# A Minibinder Against a Nitroreductase Family Protein from Anaerovibrio

The target was a nitroreductase family protein from Anaerovibrio, and the sequence shown may be one domain of it. The binder was a 72-residue minibinder.

Target sequence: MNNLMRKILLRRSVYNFSDTTLKDADLLSILEEGRTLSNVEKNESWHFTAVQNNNVVRMLLDSTGQQTMGRLGVVNGRDLYNGGDLLKNIPMLLVISGSGDMKYAEDAANTLFGSMMLAAEKYNVCSCWLSTRSELSEAGVHEIRHLLQIPDDYVPLSIGAFGYRLDEVKITALSSVVNIIR

Starting binder sequence: SEKMERFLREELEFDDEDVEEFKSIFERVRELKEALEEAEEEEERKDLYEELLEDRGFVRFVFQLFFQFLRR

Here is the predicted structure of the unmutated complex.
Amino acid sequence: MNNLMRKILLRRSVYNFSDTTLKDADLLSILEEGRTLSNVEKNESWHFTAVQNNNVVRMLLDSTGQQTMGRLGVVNGRDLYNGGDLLKNIPMLLVISGSGDMKYAEDAANTLFGSMMLAAEKYNVCSCWLSTRSELSEAGVHEIRHLLQIPDDYVPLSIGAFGYRLDEVKITALSSVVNIIR
Amino acid sequence: SEKMERFLREELEFDDEDVEEFKSIFERVRELKEALEEAEEEEERKDLYEELLEDRGFVRFVFQLFFQFLRR
Repeated sequence: MNNLMRKILLRRSVYNFSDTTLKDADLLSILEEGRTLSNVEKNESWHFTAVQNNNVVRMLLDSTGQQTMGRLGVVNGRDLYNGGDLLKNIPMLLVISGSGDMKYAEDAANTLFGSMMLAAEKYNVCSCWLSTRSELSEAGVHEIRHLLQIPDDYVPLSIGAFGYRLDEVKITALSSVVNIIR
Repeated sequence: SEKMERFLREELEFDDEDVEEFKSIFERVRELKEALEEAEEEEERKDLYEELLEDRGFVRFVFQLFFQFLRR
């Protein structure tokens, strides 16, 4: 794993997602634009799994191990970022998988993830990089492949969250003498 | 350039070692391009091409972030 890429991905990660489901059209646009930004040749052997089911999201995160939970701010079962509900606020996880024949596949997948983070900004989609192949145990890789039915000869290389940006605090005037801060 | 180095340090929070590592990767992309043009063996060319694609992809990504920053 390229250490500079890791620093960039962690620095640019955002954790405050709206719970709104990401539209399929926006997801597909982000995927296509991310692929274009990262690699102009279209013969790469990538496989993408987008997980929007909350139970499957939780199972996937459990398979990635303790480092992922630390990044989400969950230490000893506590959510340090959102007061205990961060896992419920992840609207989608994306798993980028590559063919086992790809040399340098992990670094290329993380560059692709970074390019998707950049592409997502114009759709008001936040992103958070969570894990990479070199951080996964062999048991974790096996569980992820089984859980997501990743095709034979493919392995998970980069994992992160995508979701619409959470709105800022809203002030609603009920009357000239009453405001609500939501 | 001086603007790129400032971007790396201030926006990406790279320390001195990180900046030097990025410069080394950038120079390696140039060197791999030259080595690829001179390679005569199919296996050597394949290895060089795969390594070049990965390093070039990373350098391109950093420049895309830089150009986005310059437009603000």

Every structure and every effect on binding described here was computed with a structure prediction model; none was measured.

## The site

The binder was modelled against three parts of the target. The first was a helix near the target's N-terminus, where Leu4, Met5 and Ile8 offered nonpolar surface and Lys7, Arg11 and Arg12 supplied positive charge. The second ran from Leu37 to Glu41. The third comprised a loop at Lys103 and Tyr104 and a helix bearing Gly114, Ser115, Leu118 and Glu121.

In the starting binder, Phe14, Phe58 and Phe61 covered much of the nonpolar surface, Asp18 formed a salt bridge with the target's Lys7, and Tyr49 hydrogen-bonded to its Glu41. The starting binder was the first parent sequence.

## Leucine 12 to tyrosine, with glutamate 54 to alanine

The binding of the mutant carrying both swaps, one in helix 1 and one in helix 3, was predicted to outperform the parent sequence, and it became the new parent. Leu12 had touched only the target's Ile8; Tyr12 packed against Ile8, Arg11 and Arg12 and hydrogen-bonded to Arg12. Glu54 had sat beside Tyr104 and the like-charged Asp107, whereas Ala54 rested on Ala108. A larger, partly polar side chain at 12 and the loss of a repulsive charge at 54 probably both suited the site, but the swaps were not separated.

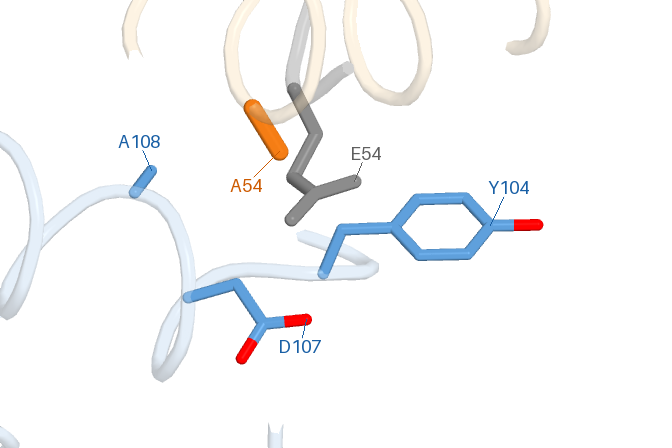
Close-up of glutamate 54 to alanine, with the old side chain in gray, the new one in orange and the target's Tyr104, Asp107 and Ala108 in blue. Throughout, dashed lines are the polar contacts of just the one model drawn; the text follows the consensus of the predictions, so the two can differ.

## Glutamate 11 to glutamine

Should the binder carry glutamine in place of glutamate 11, in helix 1, its affinity for the target was expected to hold steady. The parent sequence was kept. Residue 11 met the target's Arg11 through a backbone hydrogen bond, and that bond remained. Because the backbone made the contact, a change of side chain plausibly mattered little here.

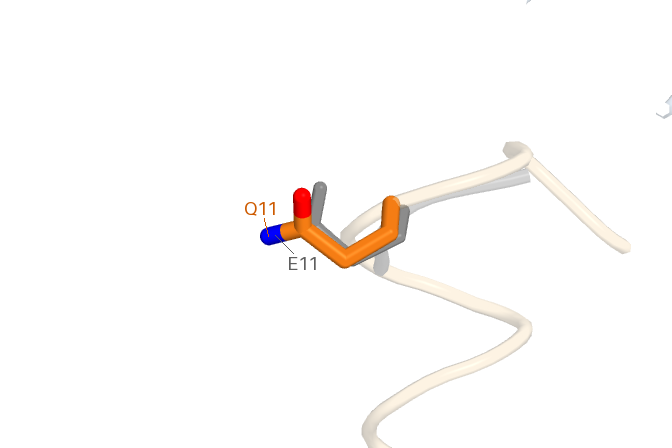
Close-up of glutamate 11 to glutamine, with no target residue near enough to be drawn.

## Glutamine 64 to leucine

Our calculations indicated that the swap of glutamine 64 to leucine, in helix 3, favored complex formation with the target, and the mutant became the new parent. Gln64 had packed on the target's Leu37. Leu64 kept that contact and added Leu118. A nonpolar side chain between two leucines is a natural match, which probably accounts for the gain.

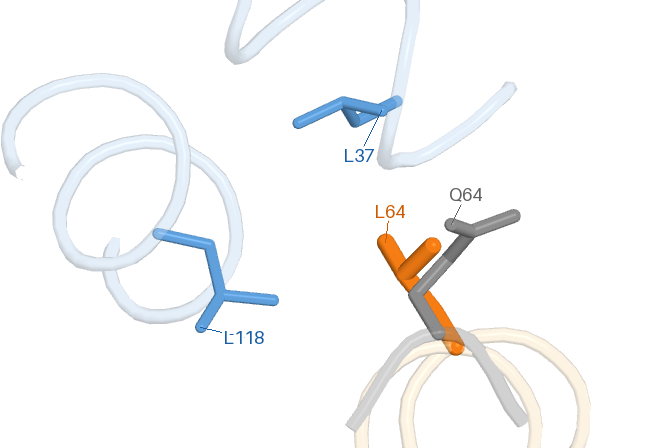
Close-up of glutamine 64 to leucine beside the target's Leu37 and Leu118.

## Glutamate 11 to glutamine, with glutamine 68 to tyrosine

The mutant combining these swaps, in helices 1 and 3, was predicted to underperform the parent sequence, which was retained. Residue 11 kept its backbone hydrogen bond to the target's Arg11. Gln68 had made only light contact with Arg12, Leu118 and Glu121, while Tyr68 hydrogen-bonded to Glu121. Elsewhere, the binder's Asp47 lost its salt bridge with Lys103. With one contact gained and another lost, the interface did not clearly explain the drop.

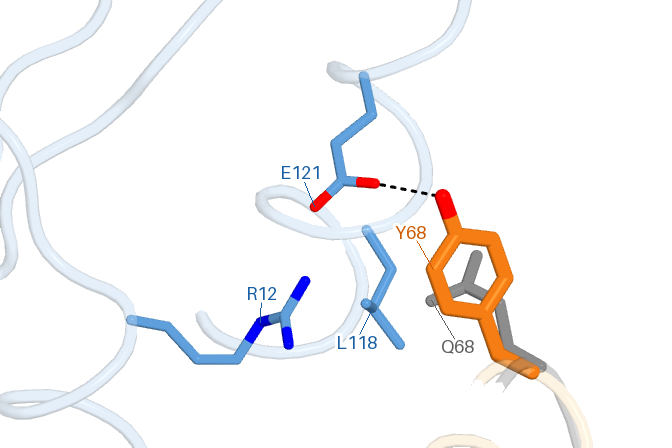
Close-up of glutamine 68 to tyrosine near the target's Arg12, Leu118 and Glu121.

## Phenylalanine 58 to leucine, with phenylalanine 61 to asparagine

Should the binder carry both of these helix 3 swaps, its affinity for the target was expected to fall sharply. The parent sequence stood. Phe58 had packed on the target's Asn2, Leu4, Met5 and Ile8; Leu58 kept only Leu4 and Met5. Phe61 had covered Met5, Ile8, Thr111, Gly114, Ser115 and Leu118; Asn61 was left with a hydrogen bond to the backbone of Thr111. The likely cause was the loss of aromatic bulk from a largely nonpolar surface, though the pair does not show which swap cost more.

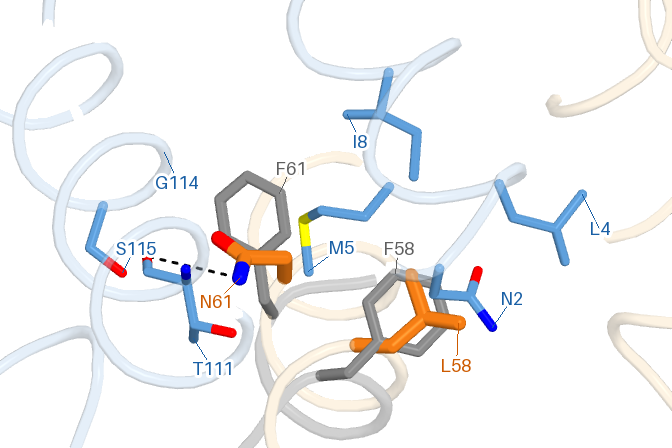
Close-up of phenylalanine 58 to leucine and phenylalanine 61 to asparagine, with the target's Asn2, Leu4, Met5, Ile8, Thr111, Gly114 and Ser115.

## Glutamate 17 to aspartate

Our calculations indicated that the swap of glutamate 17 to aspartate, in helix 2, was neutral toward complex formation with the target, so the parent sequence did not change. Neither side chain held a steady contact with the target. The swap also preserved the negative charge, so little change would be expected.

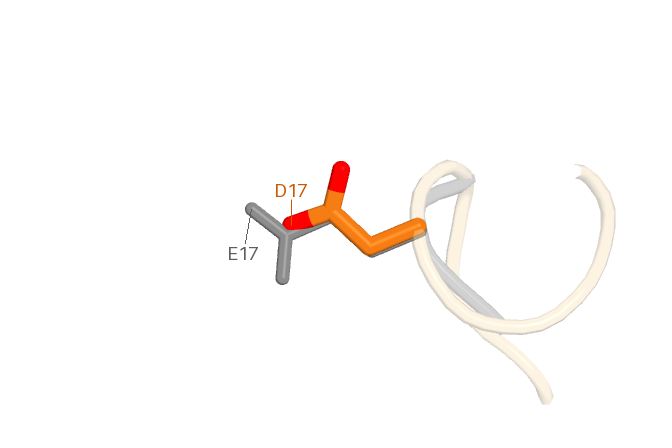
Close-up of glutamate 17 to aspartate, which has no target residue close enough to show.

## Glutamine 68 to tyrosine

The binding of the mutant with tyrosine at position 68, in helix 3, was predicted to fall far short of the parent sequence, which was kept. Gln68 had lightly touched the target's Arg12, Leu118 and Glu121. Tyr68 made equally slight contact with Leu118 and Glu121, and no hydrogen bond to Glu121 appeared. So small a change in contacts does not explain so large a drop.

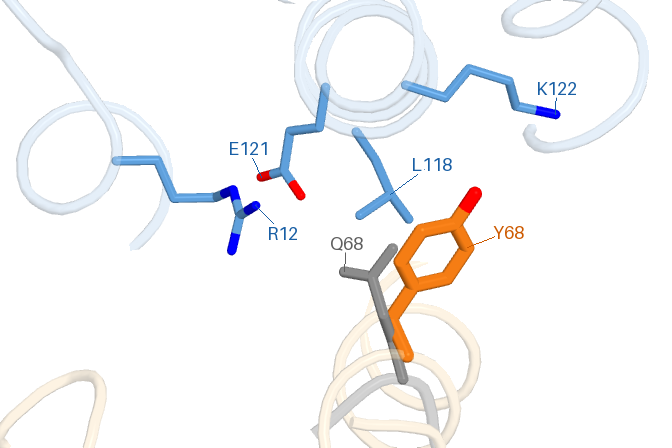
Close-up of glutamine 68 to tyrosine, with the target's Arg12, Leu118, Glu121 and Lys122.

## Arginine 60 to glutamine

Should the binder carry glutamine in place of arginine 60, in helix 3, its affinity for the target was expected to fall. The parent sequence was retained. Arg60 had packed against the target's Asn39, which Gln60 only grazed. The shorter side chain probably gave up useful contact at this edge of the interface.

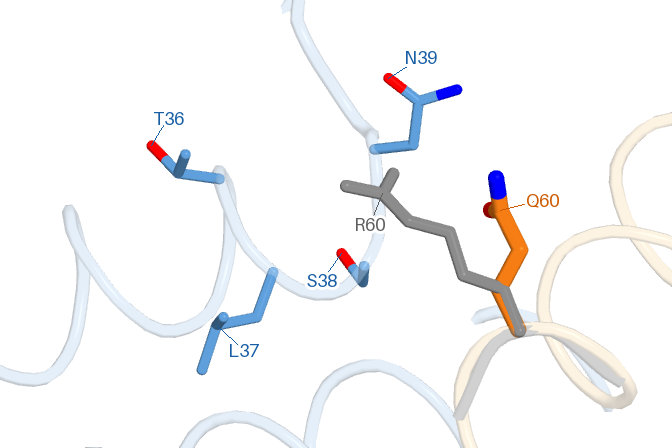
Close-up of arginine 60 to glutamine near the target's Thr36, Leu37, Ser38 and Asn39.

## Phenylalanine 14 to tyrosine, with aspartate 15 to glutamate

Our calculations indicated that these neighboring loop swaps, made together, strongly disfavored complex formation with the target, and the parent sequence remained in place. Tyr14 still packed on the target's Leu4, Lys7 and Ile8, as Phe14 had, while residue 15 lost a slight contact with Lys7. Around them, Tyr12 no longer packed on Arg12, and Asp18 and Glu21 came away from Leu4, although the binder's Phe22 gained it. The added hydroxyl may have fitted poorly against nonpolar Leu4 and Ile8, but the swap at 15 could have contributed.

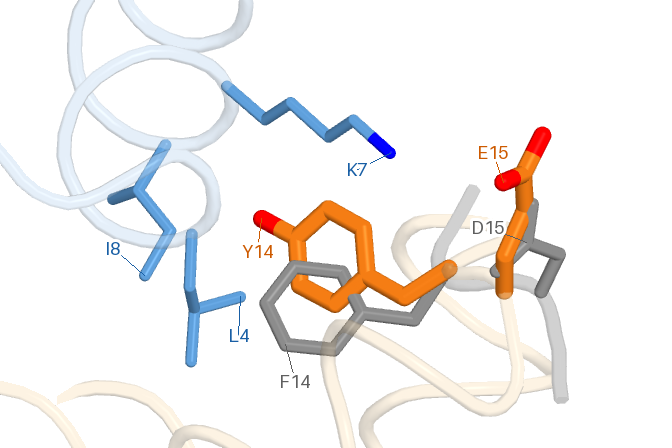
Close-up of phenylalanine 14 to tyrosine and aspartate 15 to glutamate, with the target's Leu4, Lys7 and Ile8.

## Phenylalanine 14 to tyrosine, with glutamate 21 to arginine

The binding of this mutant, changed in the loop and in helix 2, was predicted to be far weaker than that of the parent sequence, which was kept. In the parent, Phe14 packed on the target's Leu4, Lys7 and Ile8, and Glu21 packed on Leu4. The mutant's modelled placement was too uncertain for new contacts to be read. Tyrosine 14 had now accompanied two large predicted losses, each time with a different partner, so suspicion fell on it without proof.

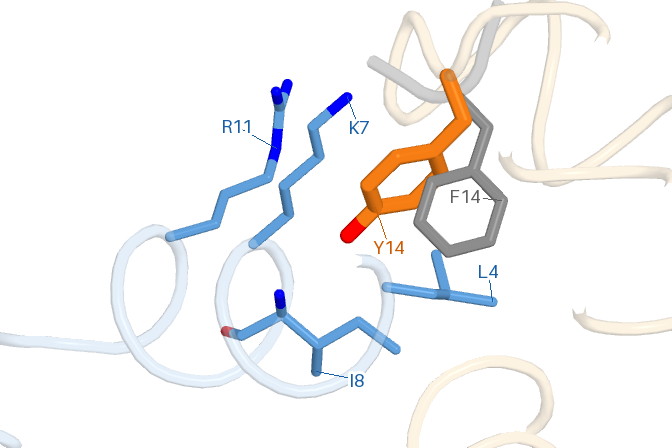
Close-up of phenylalanine 14 to tyrosine by the target's Leu4, Lys7, Ile8 and Arg11.

## Lysine 23 to arginine

Should the binder carry arginine in place of lysine 23, in helix 2, its affinity for the target was expected to hold steady. The parent sequence was unchanged. Neither side chain made steady contact with the target, and the positive charge was conserved. The salt bridge between the binder's Asp47 and the target's Lys103 disappeared from the model, which suggests that this contact carried little weight in the prediction.

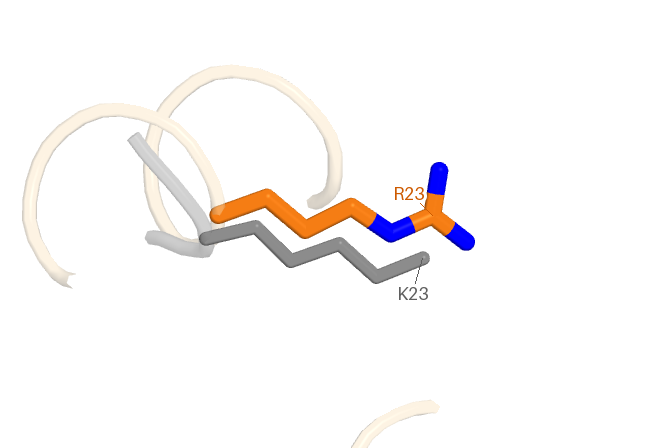
Close-up of lysine 23 to arginine, where no target residue is near enough to appear.

## Aspartate 55 to alanine

Our calculations indicated that the swap of aspartate 55 to alanine, in helix 3, was neutral toward complex formation with the target, and the parent sequence stayed. Neither residue contacted the target steadily, so removing the charge and shortening the side chain probably had little to disturb.

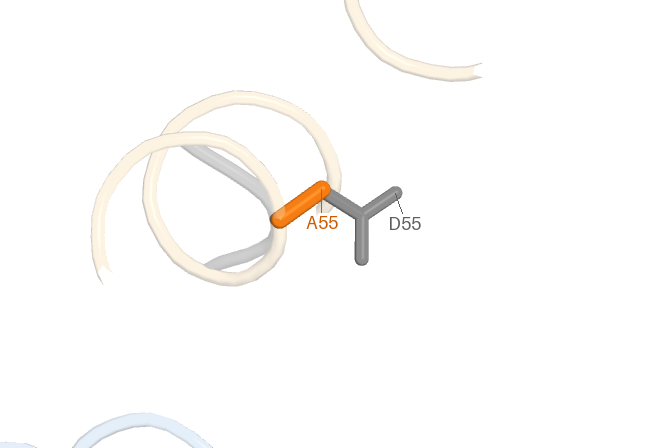
Close-up of aspartate 55 to alanine, with no target residue in range to be drawn.

## Phenylalanine 26 to leucine, with glutamine 68 to tyrosine

The binding of this mutant, altered in helices 2 and 3, was predicted to parallel that of the parent sequence, which was retained. Residue 26 had no steady target contact before or after. Tyr68 now packed on the target's Leu118, where Gln68 had only brushed Arg12, Leu118 and Glu121. Tyrosine 68 was therefore not costly in every setting, but the contacts do not reveal whether leucine 26 offset its penalty.

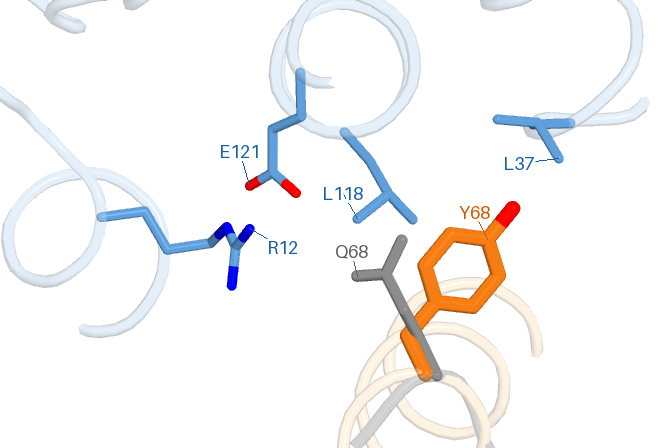
Close-up of glutamine 68 to tyrosine around the target's Arg12, Leu37, Leu118 and Glu121.

## Tyrosine 12 to isoleucine, with aspartate 18 to leucine

Should the binder carry both swaps, in helices 1 and 2, its affinity for the target was expected to fall steeply. The parent sequence was kept. Tyr12 had packed on the target's Ile8, Arg11 and Arg12 and hydrogen-bonded to Arg12; Ile12 made only faint contact with Lys7, Ile8 and Arg11. Leu18 still packed on Leu4 but lost the salt bridge to Lys7. New contacts with the target's Met1 did not compensate. Nonpolar replacements probably served this positively charged patch poorly, though the two effects cannot be divided.

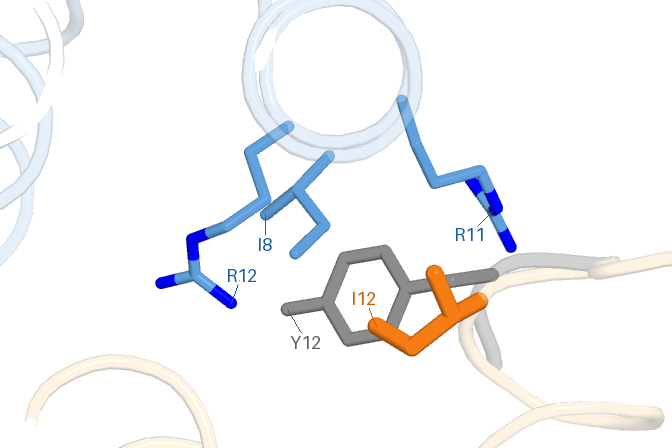
Close-up of tyrosine 12 to isoleucine against the target's Ile8, Arg11 and Arg12.

## Glutamate 13 to arginine, with glutamate 50 to aspartate

Our calculations indicated that these swaps, in the loop and in helix 3, were together neutral toward complex formation with the target, leaving the parent sequence as it was. Glu13 had lightly touched the target's Lys7, whereas Arg13 placed a like charge near Arg11. Asp50 kept slight contact with Tyr104 but lost Met102 and Lys103. Since the contacts at both positions were weak to begin with, changing them probably mattered little.

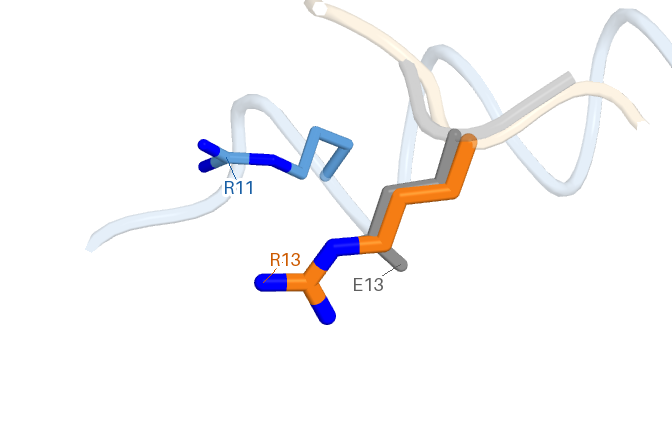
Close-up of glutamate 13 to arginine facing the target's Arg11.

## Glutamate 11 to glutamine, in the leucine 64 parent

The binding of this mutant, the helix 1 swap now made alone in the newer parent, was predicted to fall far below the parent sequence, which was kept. The binder adopted a different pose, and residue 11 lost its backbone hydrogen bond to the target's Arg11. The same swap had been neutral before leucine 64 was introduced, so its effect depended on context. The contacts do not show why the pose shifted.

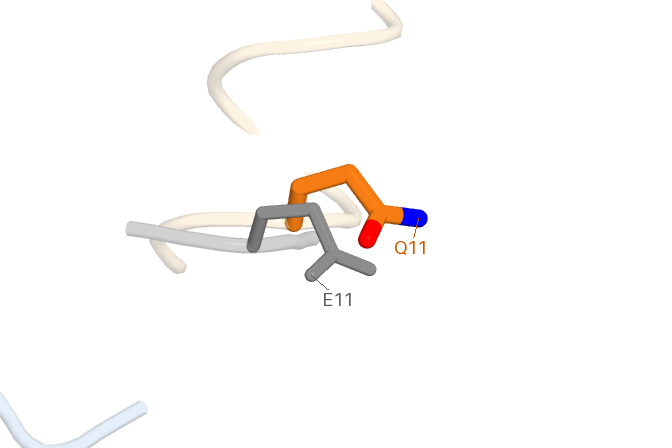
Close-up of glutamate 11 to glutamine, with the old binder laid onto the new pose and no target residue near enough to be drawn.

## The final design

The best design was the parent carrying tyrosine 12, alanine 54 and leucine 64. Its binding was predicted to be far better than that of the starting binder, with a confidently modelled interface.

Final binder sequence: SEKMERFLREEYEFDDEDVEEFKSIFERVRELKEALEEAEEEEERKDLYEELLADRGFVRFVFLLFFQFLRR

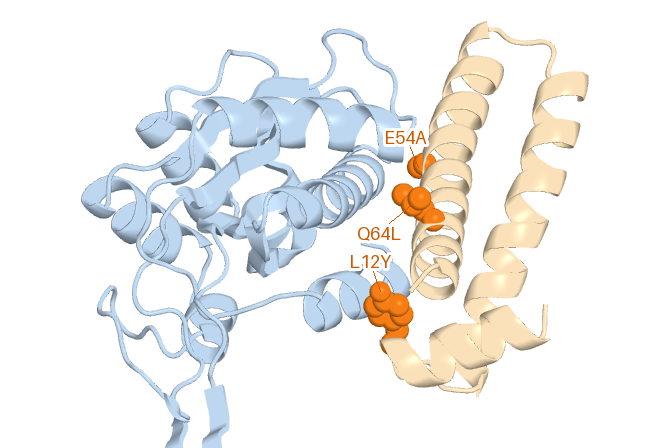
The whole final complex, with the target in pale blue, the binder in pale orange and the side chains that differ from the start as orange spheres.

## What this target wants from a binder

The predictions favor broad aromatic side chains over the target's nonpolar surface. Phenylalanines 58 and 61 covered Leu4, Met5, Ile8 and Leu118, and trimming both together was costly. Phenylalanine is also the safer choice at 14, although tyrosine there was tried only alongside other swaps. Leucine suits position 64, between Leu37 and Leu118; this is the clearest single gain.

Near Lys7, Arg11 and Arg12, the predictions favor side chains that combine reach with polarity or negative charge. Tyrosine at 12 and aspartate at 18 filled these roles, and replacing both with nonpolar residues was expected to weaken binding greatly. At position 60, arginine's length appears useful beside Asn39. At 54, small and uncharged alanine is reasonable near Asp107, though its benefit was never isolated from that of tyrosine 12.

Some positions call for caution. Glutamine 68 and glutamate 11 are best left alone, because swaps there ranged from neutral to very costly depending on the background. Positions 17, 23 and 55, which had no steady target contact, tolerated the single swaps tried and may offer room for other design needs. Above all, the predictions advise against thinning the aromatic cover or giving up the polar and charged partners of the target's basic patch.